# Fitting a minibinder to a Sphingomonas response regulator

A protein surface that mixes small hydrophobic groups, exposed backbone and charged side chains poses an awkward problem. A binder has to displace water from it while giving each polar group it buries a new partner. The target here, a response regulator from an unclassified Sphingomonas (possibly a single domain of the protein), presented such a surface.

Target sequence: MKPPVSANPAGWSATATGAPRAVIVEPEDSVRRSLQLMLQGLRFAVRSFGGVALANAYARDAHVLLLAEGVFDIGGRALLSVLRESQWQGRAILVAGSPRTALAESADSAGFAAVLAKPVGRLDLLSALAKRF

Starting minibinder, 91 residues: DLMNMLMQAMIKDVRKEAPGVSPKEMKAFAKDIKKMFEELFAGKKDPDDIILEYLVFVRKKYSKELADAFKKVIKEENDGFDEAAYDKALQ

The two are predicted to dock like this:
């Protein structure tokens, strides 16, 4: 008898039921890692991705989705639209490449609850997460 | 169509990493990747399991160059990729 294939001991849908779940889609490695560490420090179960392709499969089970501005026109907008059409109740947060982009704001029209400008600080992230309470 | 957009983006990235793979092999691979995305969108199985199953399947069915390119694209996009589980599943 062959042993079963083990995918990941901390598999997303099976093992994250107690912790709030966050998905990060951010192509910039250092920003993505910083966001991951801050969210993990806040006790989130985190999955992070450099692009949208695989993130879609995890986002439907996430309480929070952080989408980088850089992926918005290459699938991020469509991902959020599909989630909302499927009655997803999570919070989407836009991670903007600059304070000017954060201020310019098309985020409200795309259904983002908050916009974070790079460089993202811990207090700014906490503020963006506050509305879920 | 989000699924088609994401599928085509992945196929494009794999093609860039596998320049020696024939158009015929790439076409067959694209059909199998479509099935992977259909499973991912169906939401019936843990996506970690689906991705691992397709990585192993592609490694066994296709050229080493194509399989390595596919693994590289997955690894680069997915910080949660468990390379040890992949290596173990190939034994």
């Amino acid at each position: 008898m062959k042993p079963p294939v083990s995918a990941n001991p901390a598999g997303w849908s099976a093992t994250a039921t107690g912790a709030p779940r966050a998905v990060i889609v951010e192509p910039e490695d250092s920003v993505r890692r910083s966001l991951q560490l801050m969210l993990q420090g806040l006790r989130f179960a985190v999955r992070s991705f450099g692009g949208v392709a695989l993130a879609n499969a995890y986002a439907r089970d996430a309480h929070v989705l952080l989408l980088a501005e850089g992926v918005f026109d290459i699938g991020g907008r469509a991902l959020l639209s599909v989630l909302r059409e499927s009655q997803w109740q999570g919070r989407a947060i836009l991670v903007a490449g600059s304070p000017r982009t954060a201020l310019a704001e098309s985020a409200d029209s795309a259904g983002f609850a908050a916009v974070l400008a790079k460089p993202v600080g811990r207090l700014d992230l906490l503020s963006a997460l506050a509305k879920r309470f | 169509d989000l699924m088609n957009m994401l599928m085509q983006a992945m196929i494009k990235d794999v093609r860039k990493e596998a320049p020696g793979v024939s158009p015929k092999e790439m076409k067959a691979f694209a059909k199998d990747i479509k099935k992977m995305f259909e499973e991912l969108f169906a939401g019936k199985k843990d996506p970690d399991d689906i991705i691992l199953e397709y990585l192993v399947f592609v490694r066994k069915k296709y050229s080493k160059e194509l399989a390595d390119a596919f693994k590289k694209v997955i690894k680069e996009e997915n910080d949660g990729f468990d390379e040890a589980a992949y290596d173990k599943a190939l034994q």

The binder's helices lay against a target patch that included Ala53, Leu54, Ala57 and Tyr58. One binder loop followed the target strand from Arg47 to Phe49 and also reached target Arg32.

Every structure and outcome here reflects a computer model's view of the interface, and none was measured in a lab. A script chose the edits, and each mutant was compared with the baseline, the best design up to that point. Edited residues always belong to the binder.

## Asparagine in place of Leu6, valine in place of Pro47

Leu6 rested against target Val52 and Ala53, and Pro47 against target Ala57 and Tyr58. The predicted consequence of replacing both was greatly weakened binding. The mutant could not be placed reliably on the target, so there were no new contacts to interpret, and either edit could have been responsible.

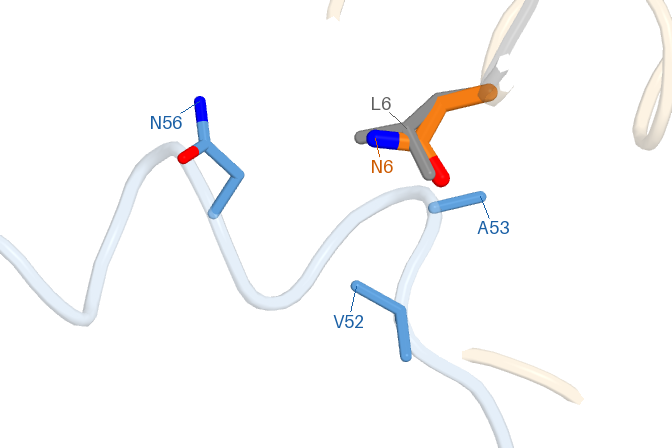
Asparagine (orange) in place of Leu6 (gray), overlaid on the baseline pose, with target Val52, Ala53 and Asn56 (blue). These views use one predicted model apiece and draw its polar contacts as dashes; a bond that most other predictions lack is treated as absent in the text.

## Tyrosine in place of Phe41

Phe41, in the second helix, leaned on target Asn56. This edit added a hydroxyl to the ring, and the binder's modelled grip loosened. Tyrosine still touched Asn56, but the binder shifted on the target, suggesting that the longer side chain did not fit the original arrangement.

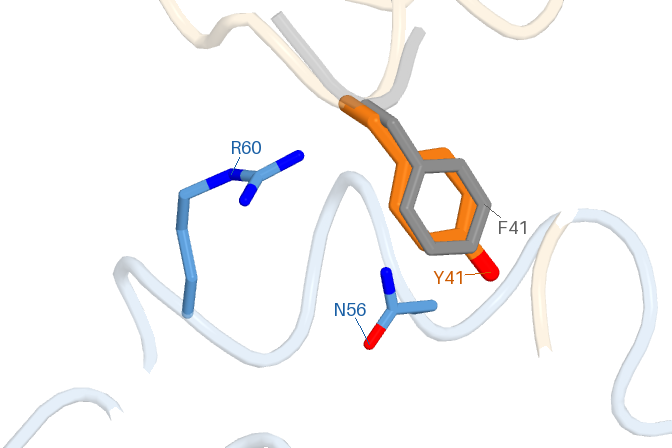
Tyrosine in place of Phe41, with target Asn56 and Arg60.

## Tryptophan in place of Phe37, glutamate in place of Ala42

Phe37 covered target Ala53, while Ala42 had no consistent contact with the target. Together the edits were expected to lower affinity sharply. Tryptophan reached target Leu54 as well as Ala53, Glu42 found no steady partner, and binder Asp46 gained a hydrogen bond to the backbone of target Ser13. These added contacts did not explain the loss.

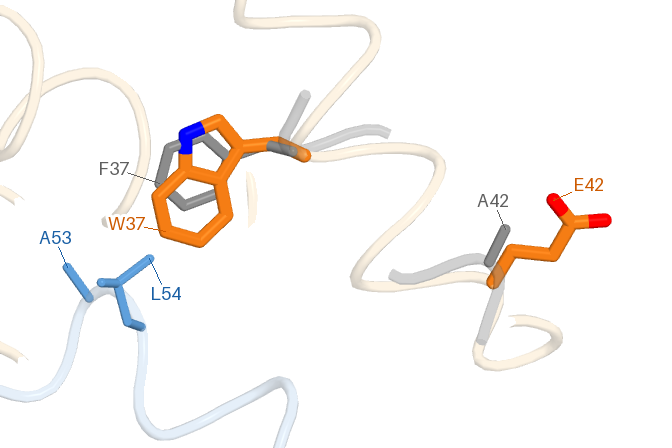
Tryptophan in place of Phe37 and glutamate in place of Ala42, with target Ala53 and Leu54.

## Asparagine in place of Asp46, serine in place of Asp48

Asp46 only grazed target Gly11, Trp12 and Ser13. Asp48 formed a salt bridge with target Arg47 and both touched and hydrogen-bonded to target Tyr58. With these two charges removed, predicted binding dropped steeply. No dependable pose emerged. Losing the salt bridge was a plausible cause, though the edits were not tested separately.

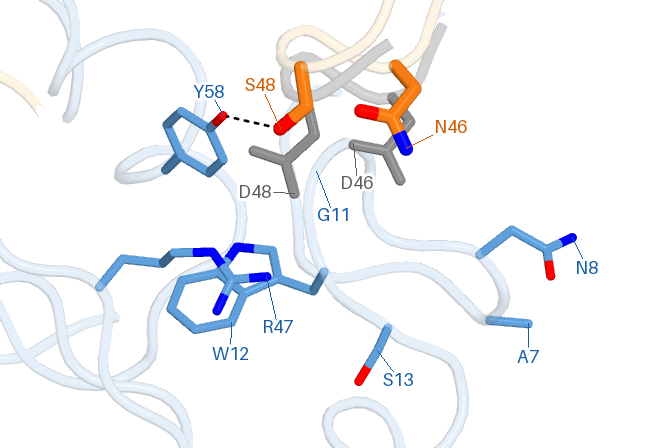
Serine in place of Asp48 and asparagine in place of Asp46, with target Gly11, Trp12, Arg47 and Tyr58.

## Tyrosine in place of Asn78

Asn78, in the loop after the fourth helix, lay against target Phe49. Tyrosine there was predicted to make a far looser binder than the baseline, one with no well-defined position on the target. Pairing two aromatic rings can look attractive, but this loop may have had no room for one.

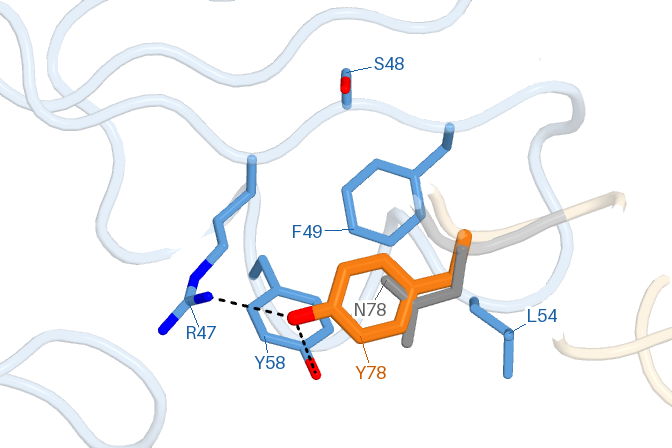
Tyrosine in place of Asn78, with target Arg47, Phe49, Leu54 and Tyr58.

## Phenylalanine in place of Leu6, glycine in place of Glu77

Leu6 contacted target Val52 and Ala53. Glu77 touched target Gly51 and shared a backbone hydrogen bond with target Gly50. The computed consequence of these edits was weakened binding.

Phenylalanine kept leucine's contacts, and glycine made backbone bonds to target Phe49 and Gly50. However, the Gly51 contact disappeared, and binder Leu2 parted from target Leu79. Lost packing or glycine's flexibility may have outweighed the extra bond.

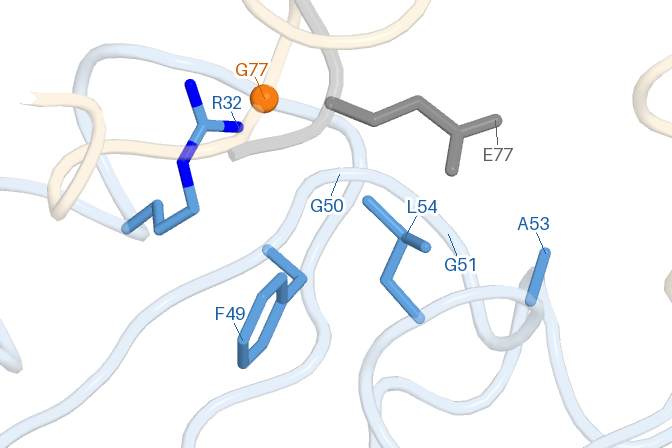
Glycine in place of Glu77, with target Phe49, Gly50 and Gly51.

## Tryptophan in place of Pro47, glutamine in place of Asp79

Pro47 sat against target Ala57 and Tyr58. Asp79 formed a salt bridge with target Arg32 and hydrogen-bonded to target Ser48 through both backbone and side chain. With both residues replaced, the binder's predicted grip loosened drastically. Its placement became uncertain. Tryptophan's bulk, the missing charge or both could have been to blame.

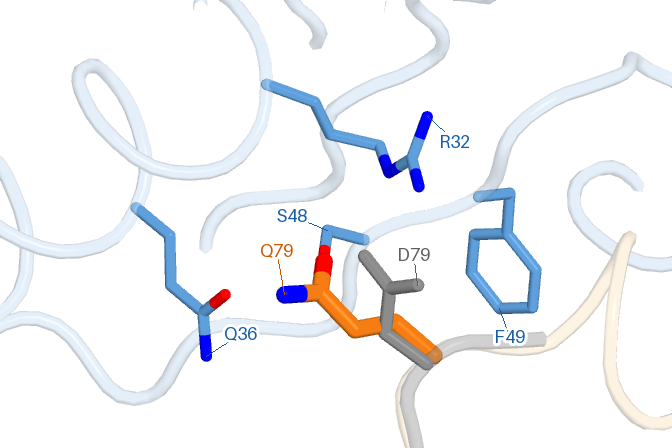
Glutamine in place of Asp79, overlaid on the baseline pose, with target Arg32, Gln36 and Ser48.

## Isoleucine in place of Asp46, histidine in place of Asp48

Asp46 skimmed the target loop around Trp12, while Asp48 engaged target Arg47 and Tyr58. These replacements were expected to lower affinity severely. The mutant had no trustworthy pose. As with the earlier edits to this pair, taking an acidic partner away from Arg47 was a likely contributor.

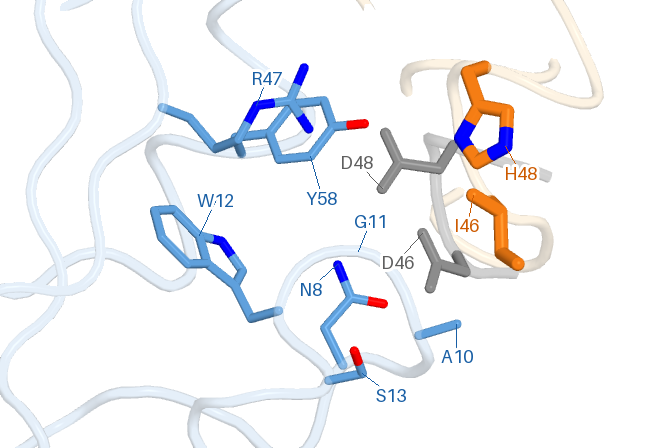
Histidine in place of Asp48 and isoleucine in place of Asp46, with target Gly11, Trp12, Arg47 and Tyr58.

## Arginine in place of Glu77, asparagine in place of Ala85

Glu77 met target Gly50 and Gly51, whereas Ala85, in the fifth helix, made no lasting contact. Given these edits, modelled binding fell a long way.

Arginine kept the backbone bond but rested on Gly50 instead of Gly51. Asn85 stayed unengaged, and binder Pro47 picked up target Ala10 and Gly11. A positive charge may have been unwelcome at an arginine-bearing site, although the contacts showed no direct repulsion.

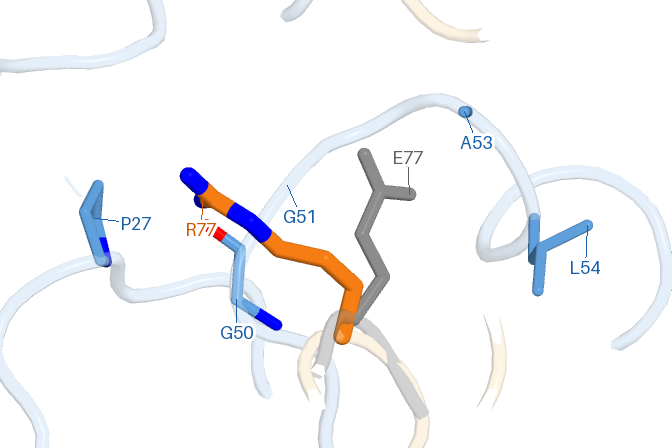
Arginine in place of Glu77, with target Gly50, Gly51 and Leu54.

## Glutamine in place of Leu6, aspartate in place of Asn78

Leu6 lay on target Val52 and Ala53, and Asn78 on target Phe49. This pair of edits was predicted to make a tighter binder, and the mutant became the baseline.

Both new residues kept those contacts. Gln6 added a hydrogen bond to the Val52 backbone, and Asp78 a salt bridge with target Arg47. Binder Glu77 also gained a bond to the backbone of target Gly51 and contact with target Leu54. Aspartate offered a complementary charge in nearly the shape of asparagine, which probably helped, but the credit could not be divided between the edits.

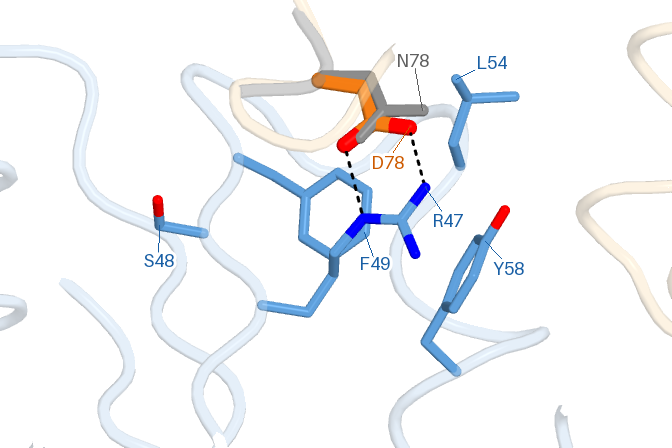
Aspartate in place of Asn78, with target Arg47, Ser48 and Phe49.

## Asparagine in place of Gly80

Gly80, in the same loop as Asp78, only brushed target Arg47 and Ser48. The predicted consequence of giving it a side chain was strengthened binding, and the edit was carried forward. Asn80 lay against Arg47 and hydrogen-bonded to both that residue and the Ser48 backbone. It apparently reached polar groups that glycine had left unused.

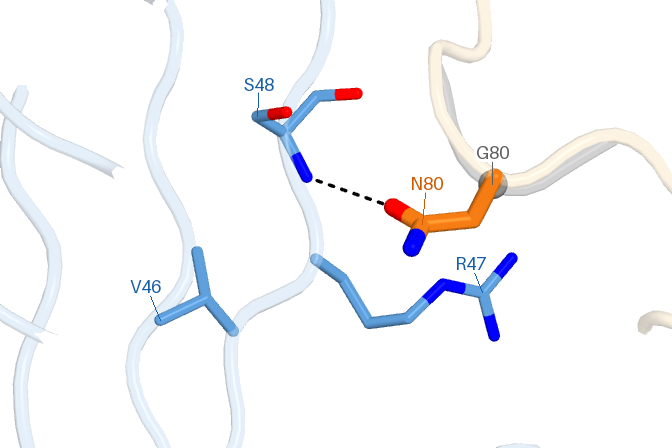
Asparagine in place of Gly80, with target Val46, Arg47 and Ser48.

## Glutamate in place of Asp48, leucine in place of Ile51

Asp48 linked target Arg47 and Tyr58, and Ile51 touched target Leu54. The binder received two chemically conservative edits, and its computed grip loosened greatly.

The salt bridge and Leu54 contact survived, but the hydrogen bond to Tyr58 vanished, and binder Pro47 lost target Ala10 and Gly11. Glutamate's extra carbon may have spoiled the geometry, though leucine could also have contributed.

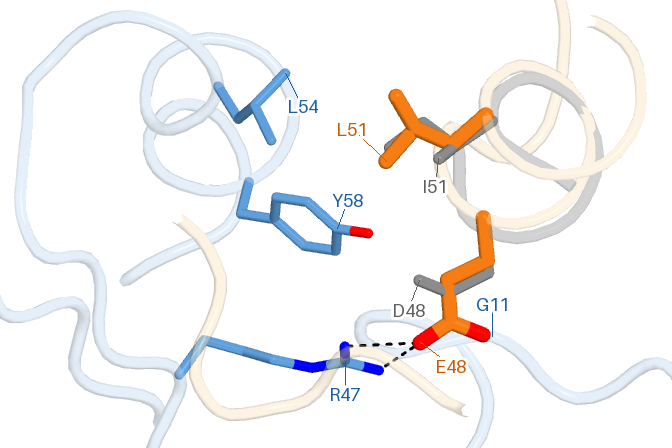
Glutamate in place of Asp48 and leucine in place of Ile51, with target Arg47, Leu54 and Tyr58.

## Glutamate in place of Asp48, lysine in place of Asp79

Asp48 paired with target Arg47 and Tyr58, and Asp79 with target Arg32 and Ser48. The edits were expected to lower affinity by a wide margin.

Glu48 again kept the salt bridge without the Tyr58 hydrogen bond. Lys79 retained the backbone bond to Ser48 but put a positive charge beside Arg32, probably turning attraction into repulsion. Farther away, binder Met5 lost contact with target Ile74 and Gly75.

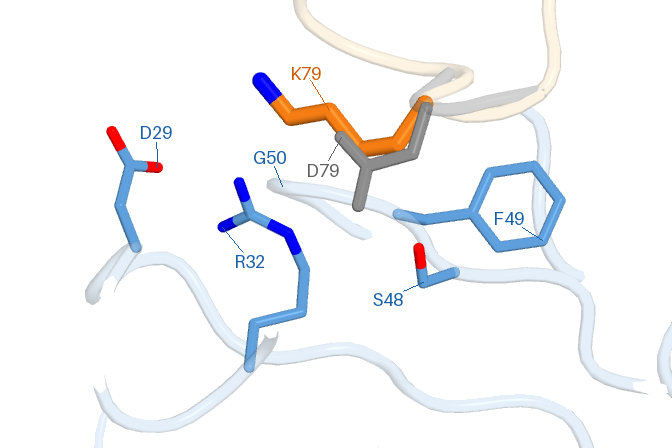
Lysine in place of Asp79, with target Arg32, Ser48 and Phe49.

## Glutamate in place of Asp48, alanine in place of Glu77

Asp48 held target Arg47 and Tyr58. In this baseline, Glu77 hydrogen-bonded to the backbones of target Gly50, Gly51 and Ala53 and touched target Leu54. With both replaced, predicted binding dropped sharply.

Alanine kept only the Gly50 bond, which needed no side chain, and Glu48 once more lacked the Tyr58 bond. Both losses plausibly mattered.

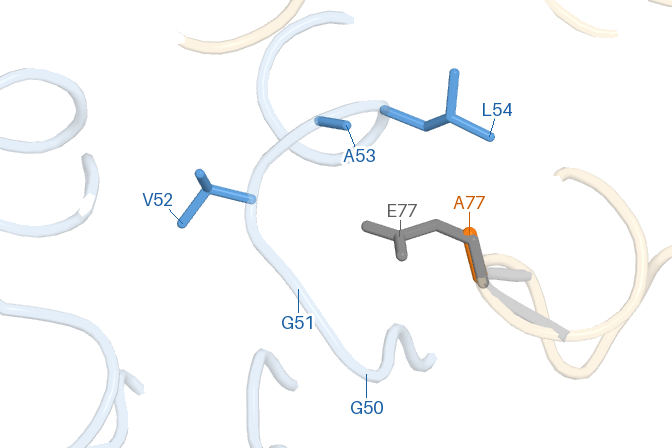
Alanine in place of Glu77, with target Gly50, Gly51, Ala53 and Leu54.

## Glutamate in place of Met5, asparagine in place of Phe41

Met5 rested on target Ile74 and Gly75. Phe41 touched target Asn56, and its backbone hydrogen-bonded to target Arg60. The edits were predicted to make a tighter binder, and both entered the baseline.

Glu5 kept methionine's contacts, while Asn41 kept the Arg60 bond and added one to Asn56. Meanwhile, binder Gln6 lost target Val52, and binder Met10 lost target Leu54. A polar partner may have suited Asn56 better than a ring did, although Glu5's share remained unknown.

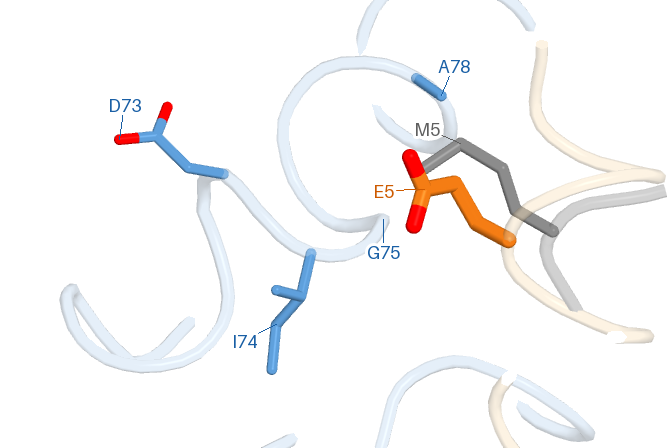
Glutamate in place of Met5, with target Asp73, Ile74 and Gly75.

## Asparagine in place of Asp79

Asp79 joined target Arg32 through a salt bridge and target Ser48 through hydrogen bonds. The modelled consequence of neutralizing it was weakened binding.

Asparagine kept the backbone bond to Ser48 but lost the side-chain bond and the salt bridge. Binder Asn80 also lost its bond to Ser48. Because the shape hardly changed, this single edit pointed to the value of the carboxylate itself.

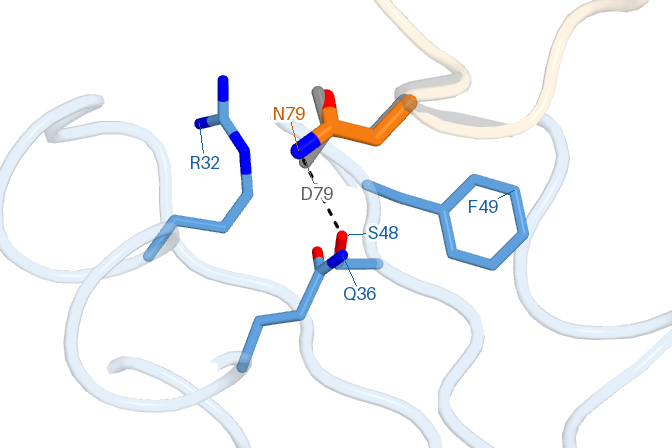
Asparagine in place of Asp79, with target Arg32, Gln36 and Ser48.

## Tyrosine in place of Asp48, tryptophan in place of Ile74

Asp48 bonded to target Arg47 and Tyr58, and the binder's Ile74 sat against target Leu54. The binder took on two large aromatic residues, and its predicted grip loosened severely.

Trp74 still touched Leu54. Tyr48 lay against target Asn8, Ala10 and Gly11 and bonded to Tyr58 through its own backbone, but the salt bridge was gone. The new packing apparently could not replace it, and tryptophan's bulk may have added strain.

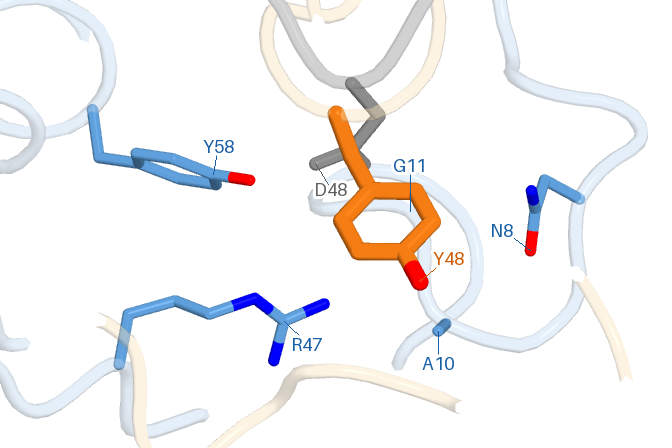
Tyrosine in place of Asp48, with target Asn8, Ala10, Gly11, Arg47 and Tyr58.

## Glutamine in place of Asn41

Asn41 hydrogen-bonded to target Asn56 and, through its backbone, to target Arg60. Lengthening it by one carbon was expected to lower affinity.

Glutamine kept only the Arg60 bond. Contacts regained elsewhere, including binder Gln6 with target Val52 and binder Met10 with target Leu54, did not compensate. The shorter amide seemed better placed to meet Asn56.

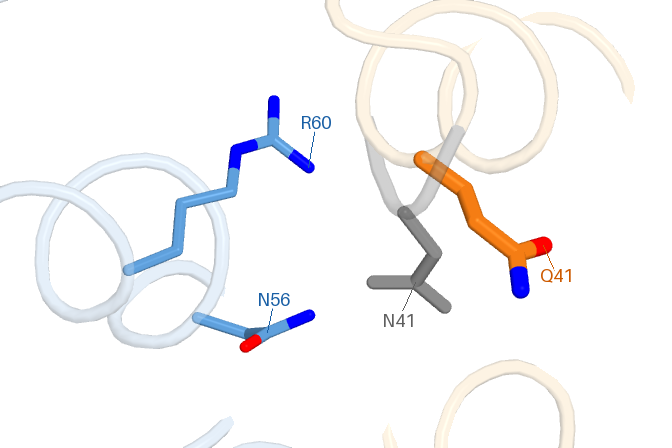
Glutamine in place of Asn41, with target Asn56 and Arg60.

## The resulting design

The best design carried glutamate in place of Met5, glutamine in place of Leu6, asparagine in place of Phe41, aspartate in place of Asn78 and asparagine in place of Gly80. It was predicted to bind far better than the starting design, and its interface was modelled with confidence.

Final sequence: DLMNEQMQAMIKDVRKEAPGVSPKEMKAFAKDIKKMFEELNAGKKDPDDIILEYLVFVRKKYSKELADAFKKVIKEEDDNFDEAAYDKALQ

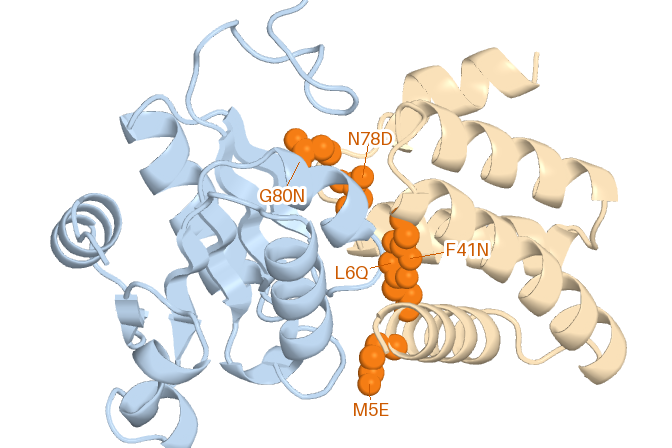
The final complex, with the target in pale blue, the binder in pale orange and the side chains that differ from the start as orange spheres.

## What this target wants from a binder

The predictions favored short acidic side chains facing the target's arginines: binder Asp48 and Asp78 at Arg47, and binder Asp79 at Arg32. Asp79 had the cleanest evidence. Every mutant lacking Asp48 fared far worse, even with glutamate there, though each carried a second edit.

They also favored polar side chains of suitable reach. Binder Asn80 met target Arg47 and Ser48, binder Asn41 met target Asn56, and binder Gln6 and Glu77 bonded to the target backbone at Ala53 and Gly51. Nonpolar packing came from binder Leu2, Phe37, Leu40, Pro47, Ile51 and Ile74, none of which was tested alone.

The predictions argued against tyrosine at binder positions 41 and 78, a longer amide at 41, and removing the negative charge at 79. Paired edits also suggested caution about replacing Glu77 or adding tryptophan to the packing surface. Extra contacts alone did not ensure a better design, and the favored side chains matched their target partners in charge, length and hydrogen bonding.